Changing a minibinder against a clostridial ribonuclease P protein

The target was the ribonuclease P protein component from Clostridia.

Target sequence: MSESKHPLALGRKYSLGSNRQHQYVYRKGKSFPGRHLVLIYLKGRDLRLGVSASSKVGNAVVRNRIRRYMREDFRHVKNQLKCGRYILLARTSAPEAGHQALTRDLRAVLERAKLFRDS

Starting minibinder sequence: QQRSEEDAERAKEAFREFLSWMRRNGGRSGNPLEDAKSFFANLRSKIEASGEKELEEFVDIFFEFAIDYIKFLLEERRAAQ

Computed backbone of the complex, before any changes:
Amino acid sequence: MSESKHPLALGRKYSLGSNRQHQYVYRKGKSFPGRHLVLIYLKGRDLRLGVSASSKVGNAVVRNRIRRYMREDFRHVKNQLKCGRYILLARTSAPEAGHQALTRDLRAVLERAKLFRDS
Amino acid sequence: QQRSEEDAERAKEAFREFLSWMRRNGGRSGNPLEDAKSFFANLRSKIEASGEKELEEFVDIFFEFAIDYIKFLLEERRAAQ
Repeated sequence: MSESKHPLALGRKYSLGSNRQHQYVYRKGKSFPGRHLVLIYLKGRDLRLGVSASSKVGNAVVRNRIRRYMREDFRHVKNQLKCGRYILLARTSAPEAGHQALTRDLRAVLERAKLFRDS
Repeated sequence: QQRSEEDAERAKEAFREFLSWMRRNGGRSGNPLEDAKSFFANLRSKIEASGEKELEEFVDIFFEFAIDYIKFLLEERRAAQ
């Protein structure tokens, strides 16, 4: 079983743990909007991710699907990213745009924010 | 893209202002959910008059986060009793 100990996995040690931690990143982080999602980034020594989808995105099934897409896309790039706390917020266009569009949008937003580490 | 970043930051600043206000006065209001609704309805009305559609979306996103945060604080308070 590959859990939070695996470097590429998004386990509990990579999640924002509490609502207070989410709210702190919302307050202090910088916003980088894409076409279908918004990135909020706060510089830090750890690597943490939170994902969110408002009720305007859709019903619970739709919101869970969109959150899953964003978490999965982040997992695939997290080892290339600068440390810090990341929140990904789905915009209302995300469900109709589909997973491929979200994947491209995340990479584009991360590039604009200069969050990929130098290789 | 720079305009979108500015609008997102404006919406986030409004959220920060509300949270600041709530920390100073929220325990005394007795109804922080209604305070949040009133604050953001007033803000939303001003933005609608200006026609700034992307800012409207970002404000709506942060309004939902304010509501979720208030609900979390209320649950935390109840659990501590």

All structures and effects on binding were predicted by computation, not measured.

The first variant was Q1E + Y69F. In the starting design, the first parent, Q1 hydrogen-bonded to the target's R112, and Y69 on helix 3 lay against the target's Q23. The predicted verdict was neutral, so the parent stayed. E1 held no steady contact, while F69 still met Q23, suggesting that neither the R112 bond nor the tyrosine hydroxyl mattered much.

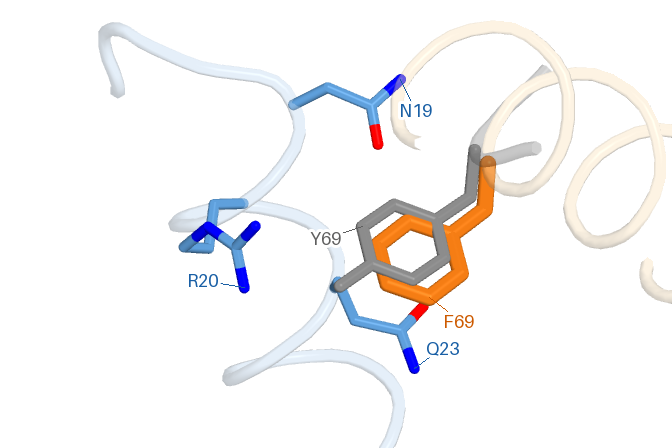
Y69F near the target's N19, R20 and Q23, with the old side chain gray, the new one orange and target residues blue. Only one of the repeated predictions is pictured each time, with dashes for its possible hydrogen bonds; only those that persist from model to model count as bonds in the text.

Y69H replaced the same tyrosine beside the target's Q23 with a smaller, more polar ring. Predicted binding was on a par with the parent, which was kept. H69 retained the contact and added a hydrogen bond to Q23. Such a bond may bring little when it only replaces bonds to water.

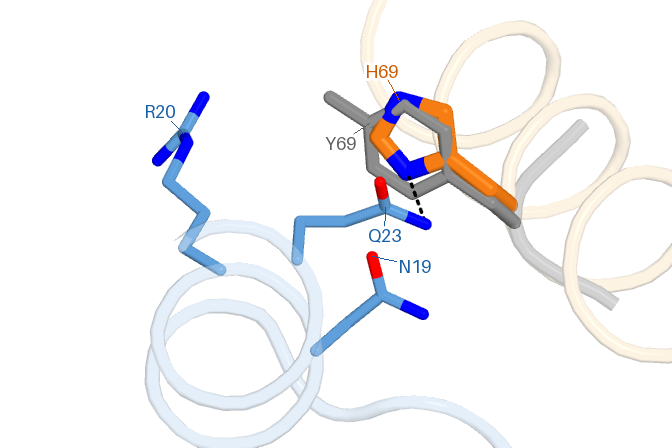
Y69H with the target's N19, R20 and Q23.

In L19Q + F58A, the helix 1 leucine had touched the target's R27, and the helix 3 phenylalanine had rested against its P33, V38 and R91. The pair appeared severely detrimental to predicted binding and was dropped. No reliable bound arrangement emerged. Removing a large ring from a hydrophobic patch was a plausible cause, though the mutations were not separated.

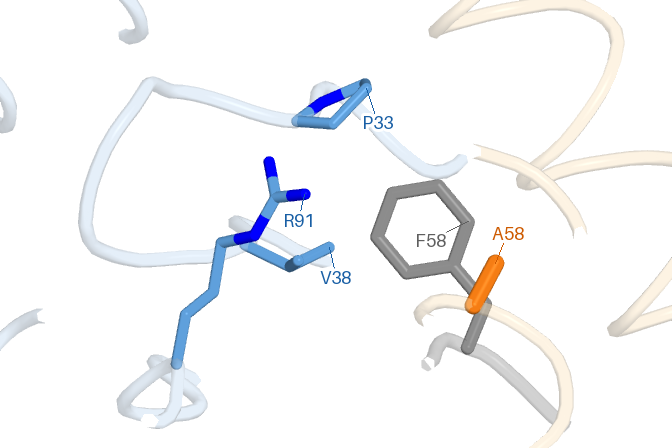
F58A with the target's P33, V38 and R91.

Y69I + E76W changed the tyrosine at the target's Q23 and a helix 3 glutamate that formed a salt bridge with its R20. The computed verdict was a loss, and the parent stood. I69 still touched Q23, as L19 now did, but W76 found no steady partner. On helix 1, E9 lost a hydrogen bond to the target's S31 and K12 left its Y26. The missing salt bridge may have contributed.

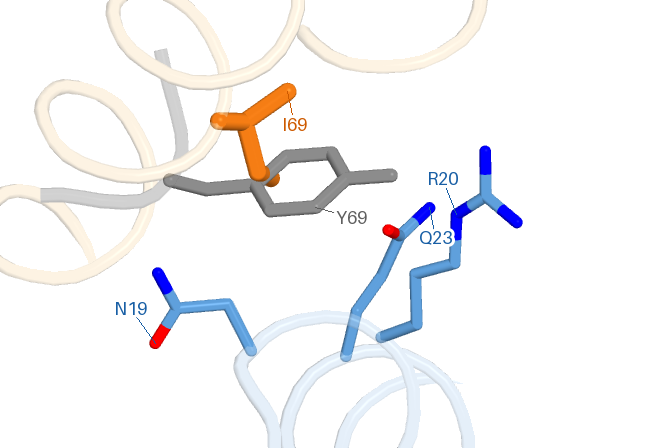
Y69I with the target's N19, R20 and Q23.

S20D altered a helix 1 serine with no lasting target contact. Modelled binding matched that of the parent, which remained in place. D20 made no steady contact either, so its charge was probably too remote to help.

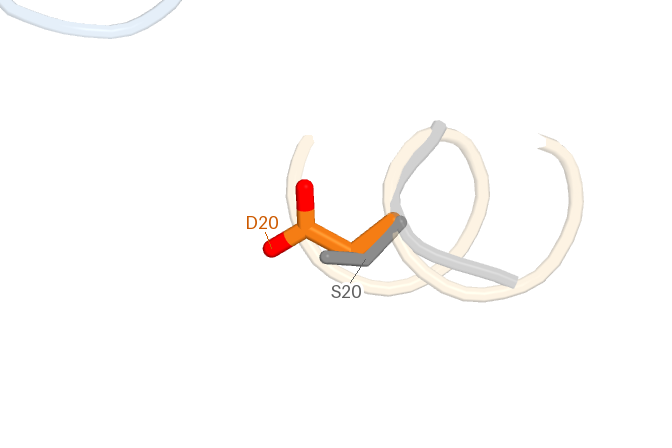
S20D, with no target residue close enough to be drawn.

Next came E9R + K12L + R44K + Y69H. E9 had hydrogen-bonded to the target's S31, and K12 had touched Y26 and bonded to the G29 backbone. R44 on helix 2 had sat near the target's like-charged K56, and Y69 against Q23. The set appeared beneficial to predicted binding and became the parent. R9 only grazed S31, L12 lay against Y26, and K44 stayed near K56. H69 now hydrogen-bonded to the target's N19 and touched H22, while the binder's R16 gained bonds to the Y26 and G29 backbone. Helix 1 may have settled more favorably, but no single mutation could be credited, and Y69H alone had been neutral.

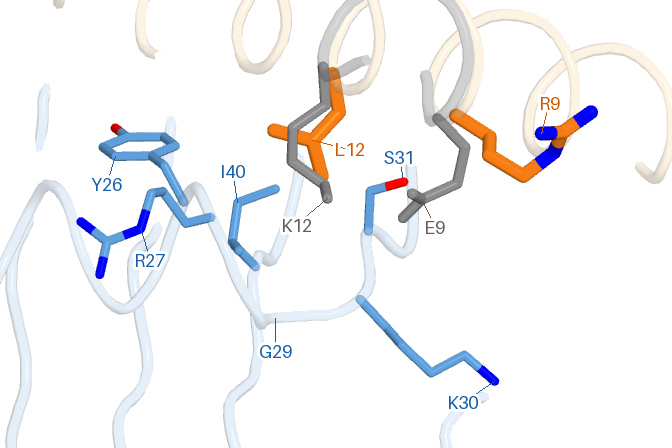
K12L and E9R with the target's Y26, R27, G29, K30, S31 and I40.

D60P + I61Y changed neighbors on helix 3: D60 formed a salt bridge with the target's K56, and I61 touched its L89 and R91. The predicted verdict was a large loss, and the pair was discarded. The complex could not be modelled with confidence. Proline removes the charge and tends to disrupt helices, while tyrosine may have been too bulky.

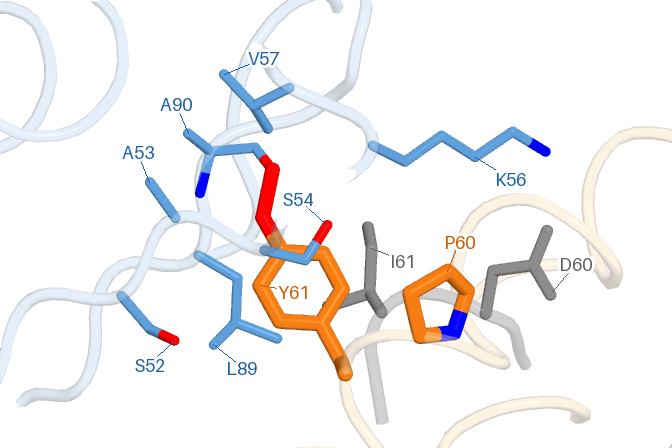
I61Y and D60P with the target's S52, A53, S54, K56, V57, L89 and A90.

A8V + L19Q changed helix 1, where A8 touched the target's P33 and L19 now only brushed Q23 and R27. Predicted binding improved, making this variant the parent. V8 reached both S31 and P33, and Q19 hydrogen-bonded to Q23. E64 and H69 gained contacts with the target's S55 and Q23, respectively, while F58 lost P33, I61 lost R91 and H69 lost H22. Better filling or the new polar pairing could explain the gain. Since L19Q was tolerated here, F58A became the likelier cause of the earlier loss.

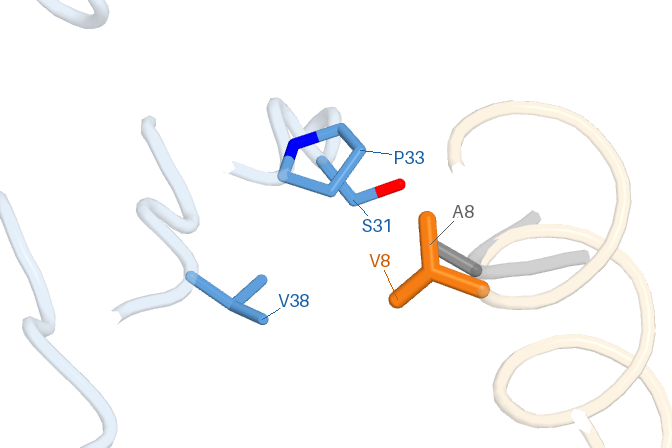
A8V with the target's S31, P33 and V38.

In L12V + E54D + F58L + D68A, L12 had lightly touched the target's Y26, G29 and S31. On helix 3, E54 had formed a salt bridge with R91, F58 had met V38 and R91, and D68 had no steady partner. The combination appeared highly detrimental to computed binding and was not kept. Its placement on the target was uncertain. Shortening both side chains around R91 may have weakened that site, though no mutation was isolated.

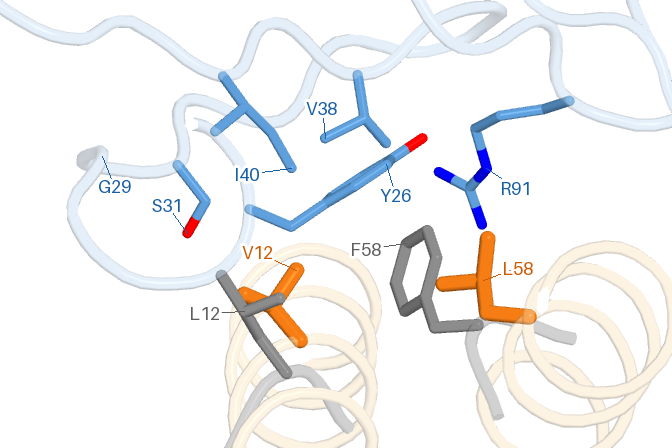
L12V and F58L with the target's Y26, G29, S31, V38, I40 and R91.

E57K reversed the charge of a helix 3 glutamate that formed a salt bridge with the target's R91 and hydrogen-bonded to the backbone and side chain of T92. The predicted verdict was a large loss, leaving the parent unchanged. No dependable complex was obtained. Lysine would be expected to repel R91 and could not accept those hydrogen bonds.

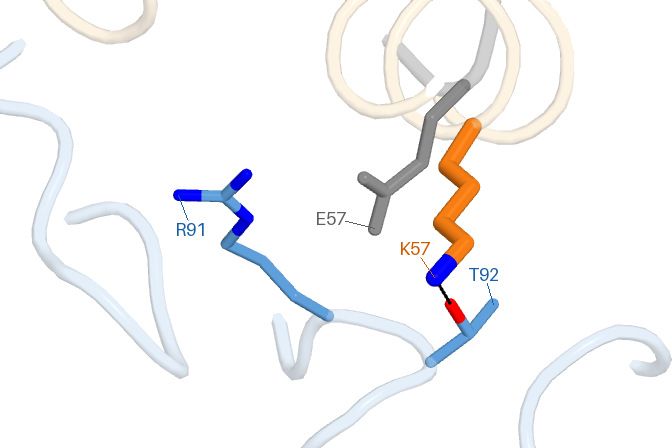
E57K with the target's R91 and T92.

F15Y added a hydroxyl to the helix 1 ring lying against the target's Y26. Predicted binding was level with the parent, so F15 stayed. Y15 preserved that contact and hydrogen-bonded to the target's Q23. As with Y69H, an extra bond to this glutamine was not enough for a gain.

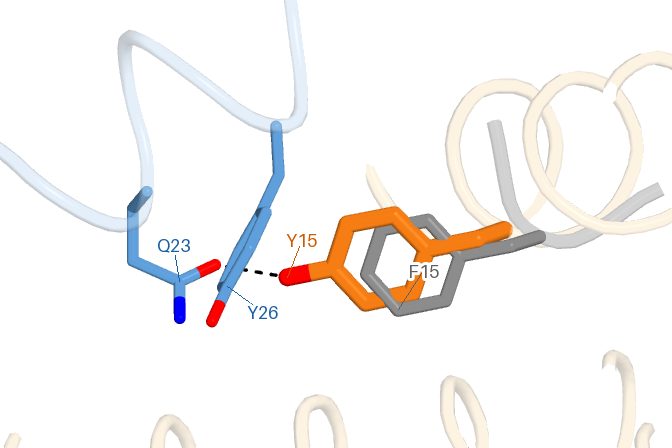
F15Y with the target's Q23 and Y26.

In S4T + L12M + E54T + E64D, S4 had touched the target's P33, L12 had skimmed Y26, G29 and S31, and E54 had paired with R91. E64 on helix 3 had lain along S54 and S55, hydrogen-bonding to the latter's backbone and side chain. The set appeared strongly detrimental to modelled binding and was dropped. It yielded no trustworthy bound structure. Threonine could not keep the salt bridge, and aspartate may have been too short to reach S55, but the blame could not be divided.

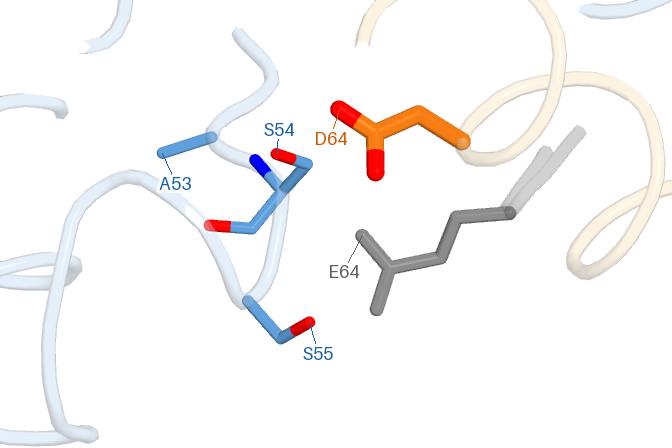
E64D, with the variant laid onto the parent's pose, beside the target's A53, S54 and S55.

E57Q swapped the glutamate engaging the target's R91 and T92 for an uncharged residue of similar shape. The computed verdict was a large loss, and E57 was retained. The model gave no convincing complex. Together with E57K, this suggested that the negative charge itself was needed, since glutamine can hydrogen-bond but cannot form a salt bridge.

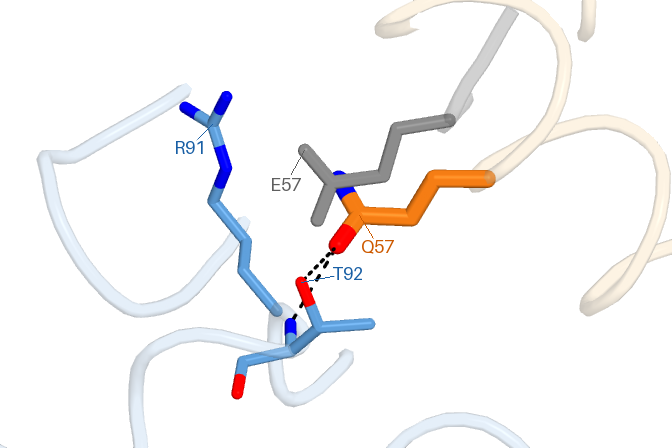
E57Q with the target's R91 and T92.

E5N + I61L changed a helix 1 glutamate touching the target's P33 and an isoleucine now in light contact with its L89 and A90. Predicted binding fell far below the parent, which was kept. No bound position was well supported. These modest contacts did not explain so large a loss.

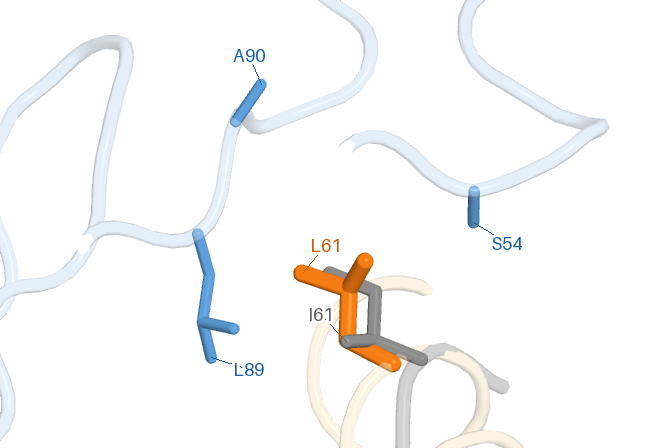
I61L with the target's S54, L89 and A90.

F72Q replaced a helix 3 ring that rested on the target's N19. It appeared detrimental to predicted binding and was not adopted. Q72 had no steady contact, H69 lost its hydrogen bond to N19, and K44 was no longer close to the target's K56. The broad ring may have steadied this end of the interface in a way flexible glutamine could not.

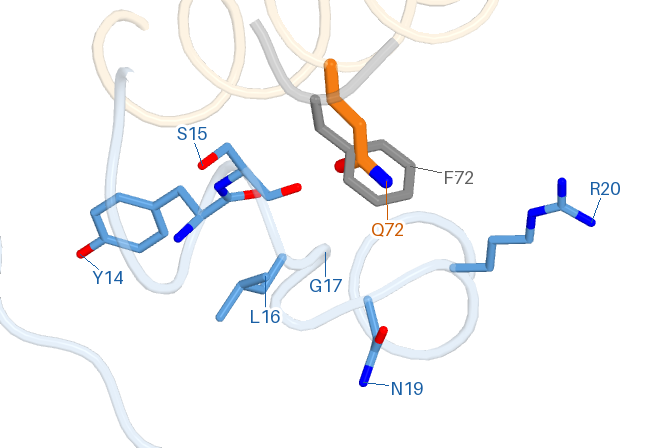
F72Q with the target's Y14, S15, L16, G17, N19 and R20.

E64L + E76G removed the glutamates that hydrogen-bonded to the target's S55 and paired with its R20. The predicted verdict was a large loss, so the parent stood. The variant could not be placed reliably. Neither replacement could supply those polar interactions, and glycine may also have loosened the helix.

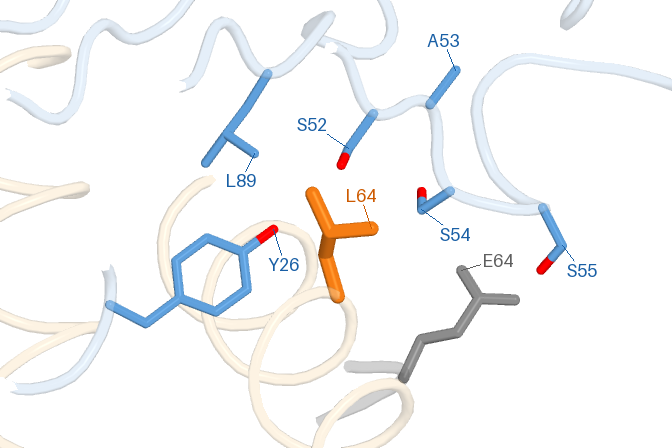
E64L, with the variant laid onto the parent's pose, beside the target's Y26, S52, A53, S54, S55 and L89.

F65V shrank a helix 3 residue that touched the target's Y26, S52 and L89. Computed binding improved, and the variant became the parent. V65 retained only Y26, while V8 newly reached the target's V38. The smaller side chain may have relieved crowding and let the binder seat better, so a residue's lost contacts need not mean a worse design.

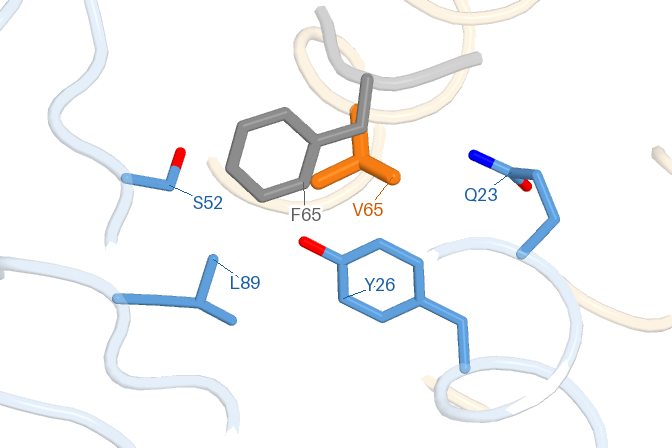
F65V with the target's Q23, Y26, S52 and L89.

In V8L + L12I, V8 had touched the target's S31, P33 and V38, and L12 had grazed Y26, G29, S31 and I40. The pair appeared inconsequential for predicted binding and was not carried forward. L8 additionally reached the target's F32 and Q1 touched R112, while I12 remained in only light contact. This region seemed to tolerate different aliphatic shapes without rewarding the added bulk.

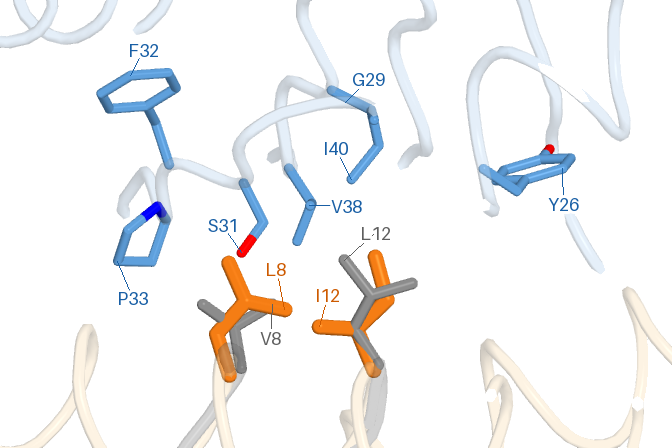
V8L and L12I with the target's Y26, G29, S31, F32, P33, V38 and I40.

The best design carried A8V + E9R + K12L + L19Q + R44K + F65V + Y69H. It was predicted to bind far better than the start, with a confidently modelled interface.

Final sequence: QQRSEEDVRRALEAFREFQSWMRRNGGRSGNPLEDAKSFFANLKSKIEASGEKELEEFVDIFFEVAIDHIKFLLEERRAAQ

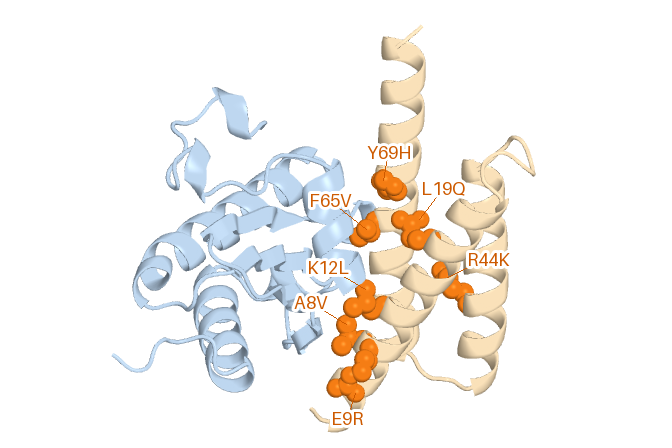
The final complex, with the target pale blue, the binder pale orange and side chains that differ from the start as orange spheres.

Overall, the predictions favored acidic side chains along helix 3. The clearest need was for E57 at the target's R91 and T92, where neither glutamine nor lysine served. Binder E54 at R91, D60 at K56, E64 at S55 and E76 at R20 also seemed worth keeping, although they were changed only in combinations.

They also favored well-fitted nonpolar residues: aromatic rings at binder position 72 against the target's N19, at 15 against Y26 and probably at 58 against P33, V38 and R91, but the smaller valine at 65 beside Y26. A modest aliphatic residue suited position 8 near P33. Binder R16, Q19 and H69 supplied hydrogen bonds around the target's N19 to G29 stretch, though added bonds to Q23 did not by themselves bring gains. The changes to avoid were removing the helix 3 acids, shrinking F58 or F72 and, less certainly, placing proline in that helix or reshaping I61.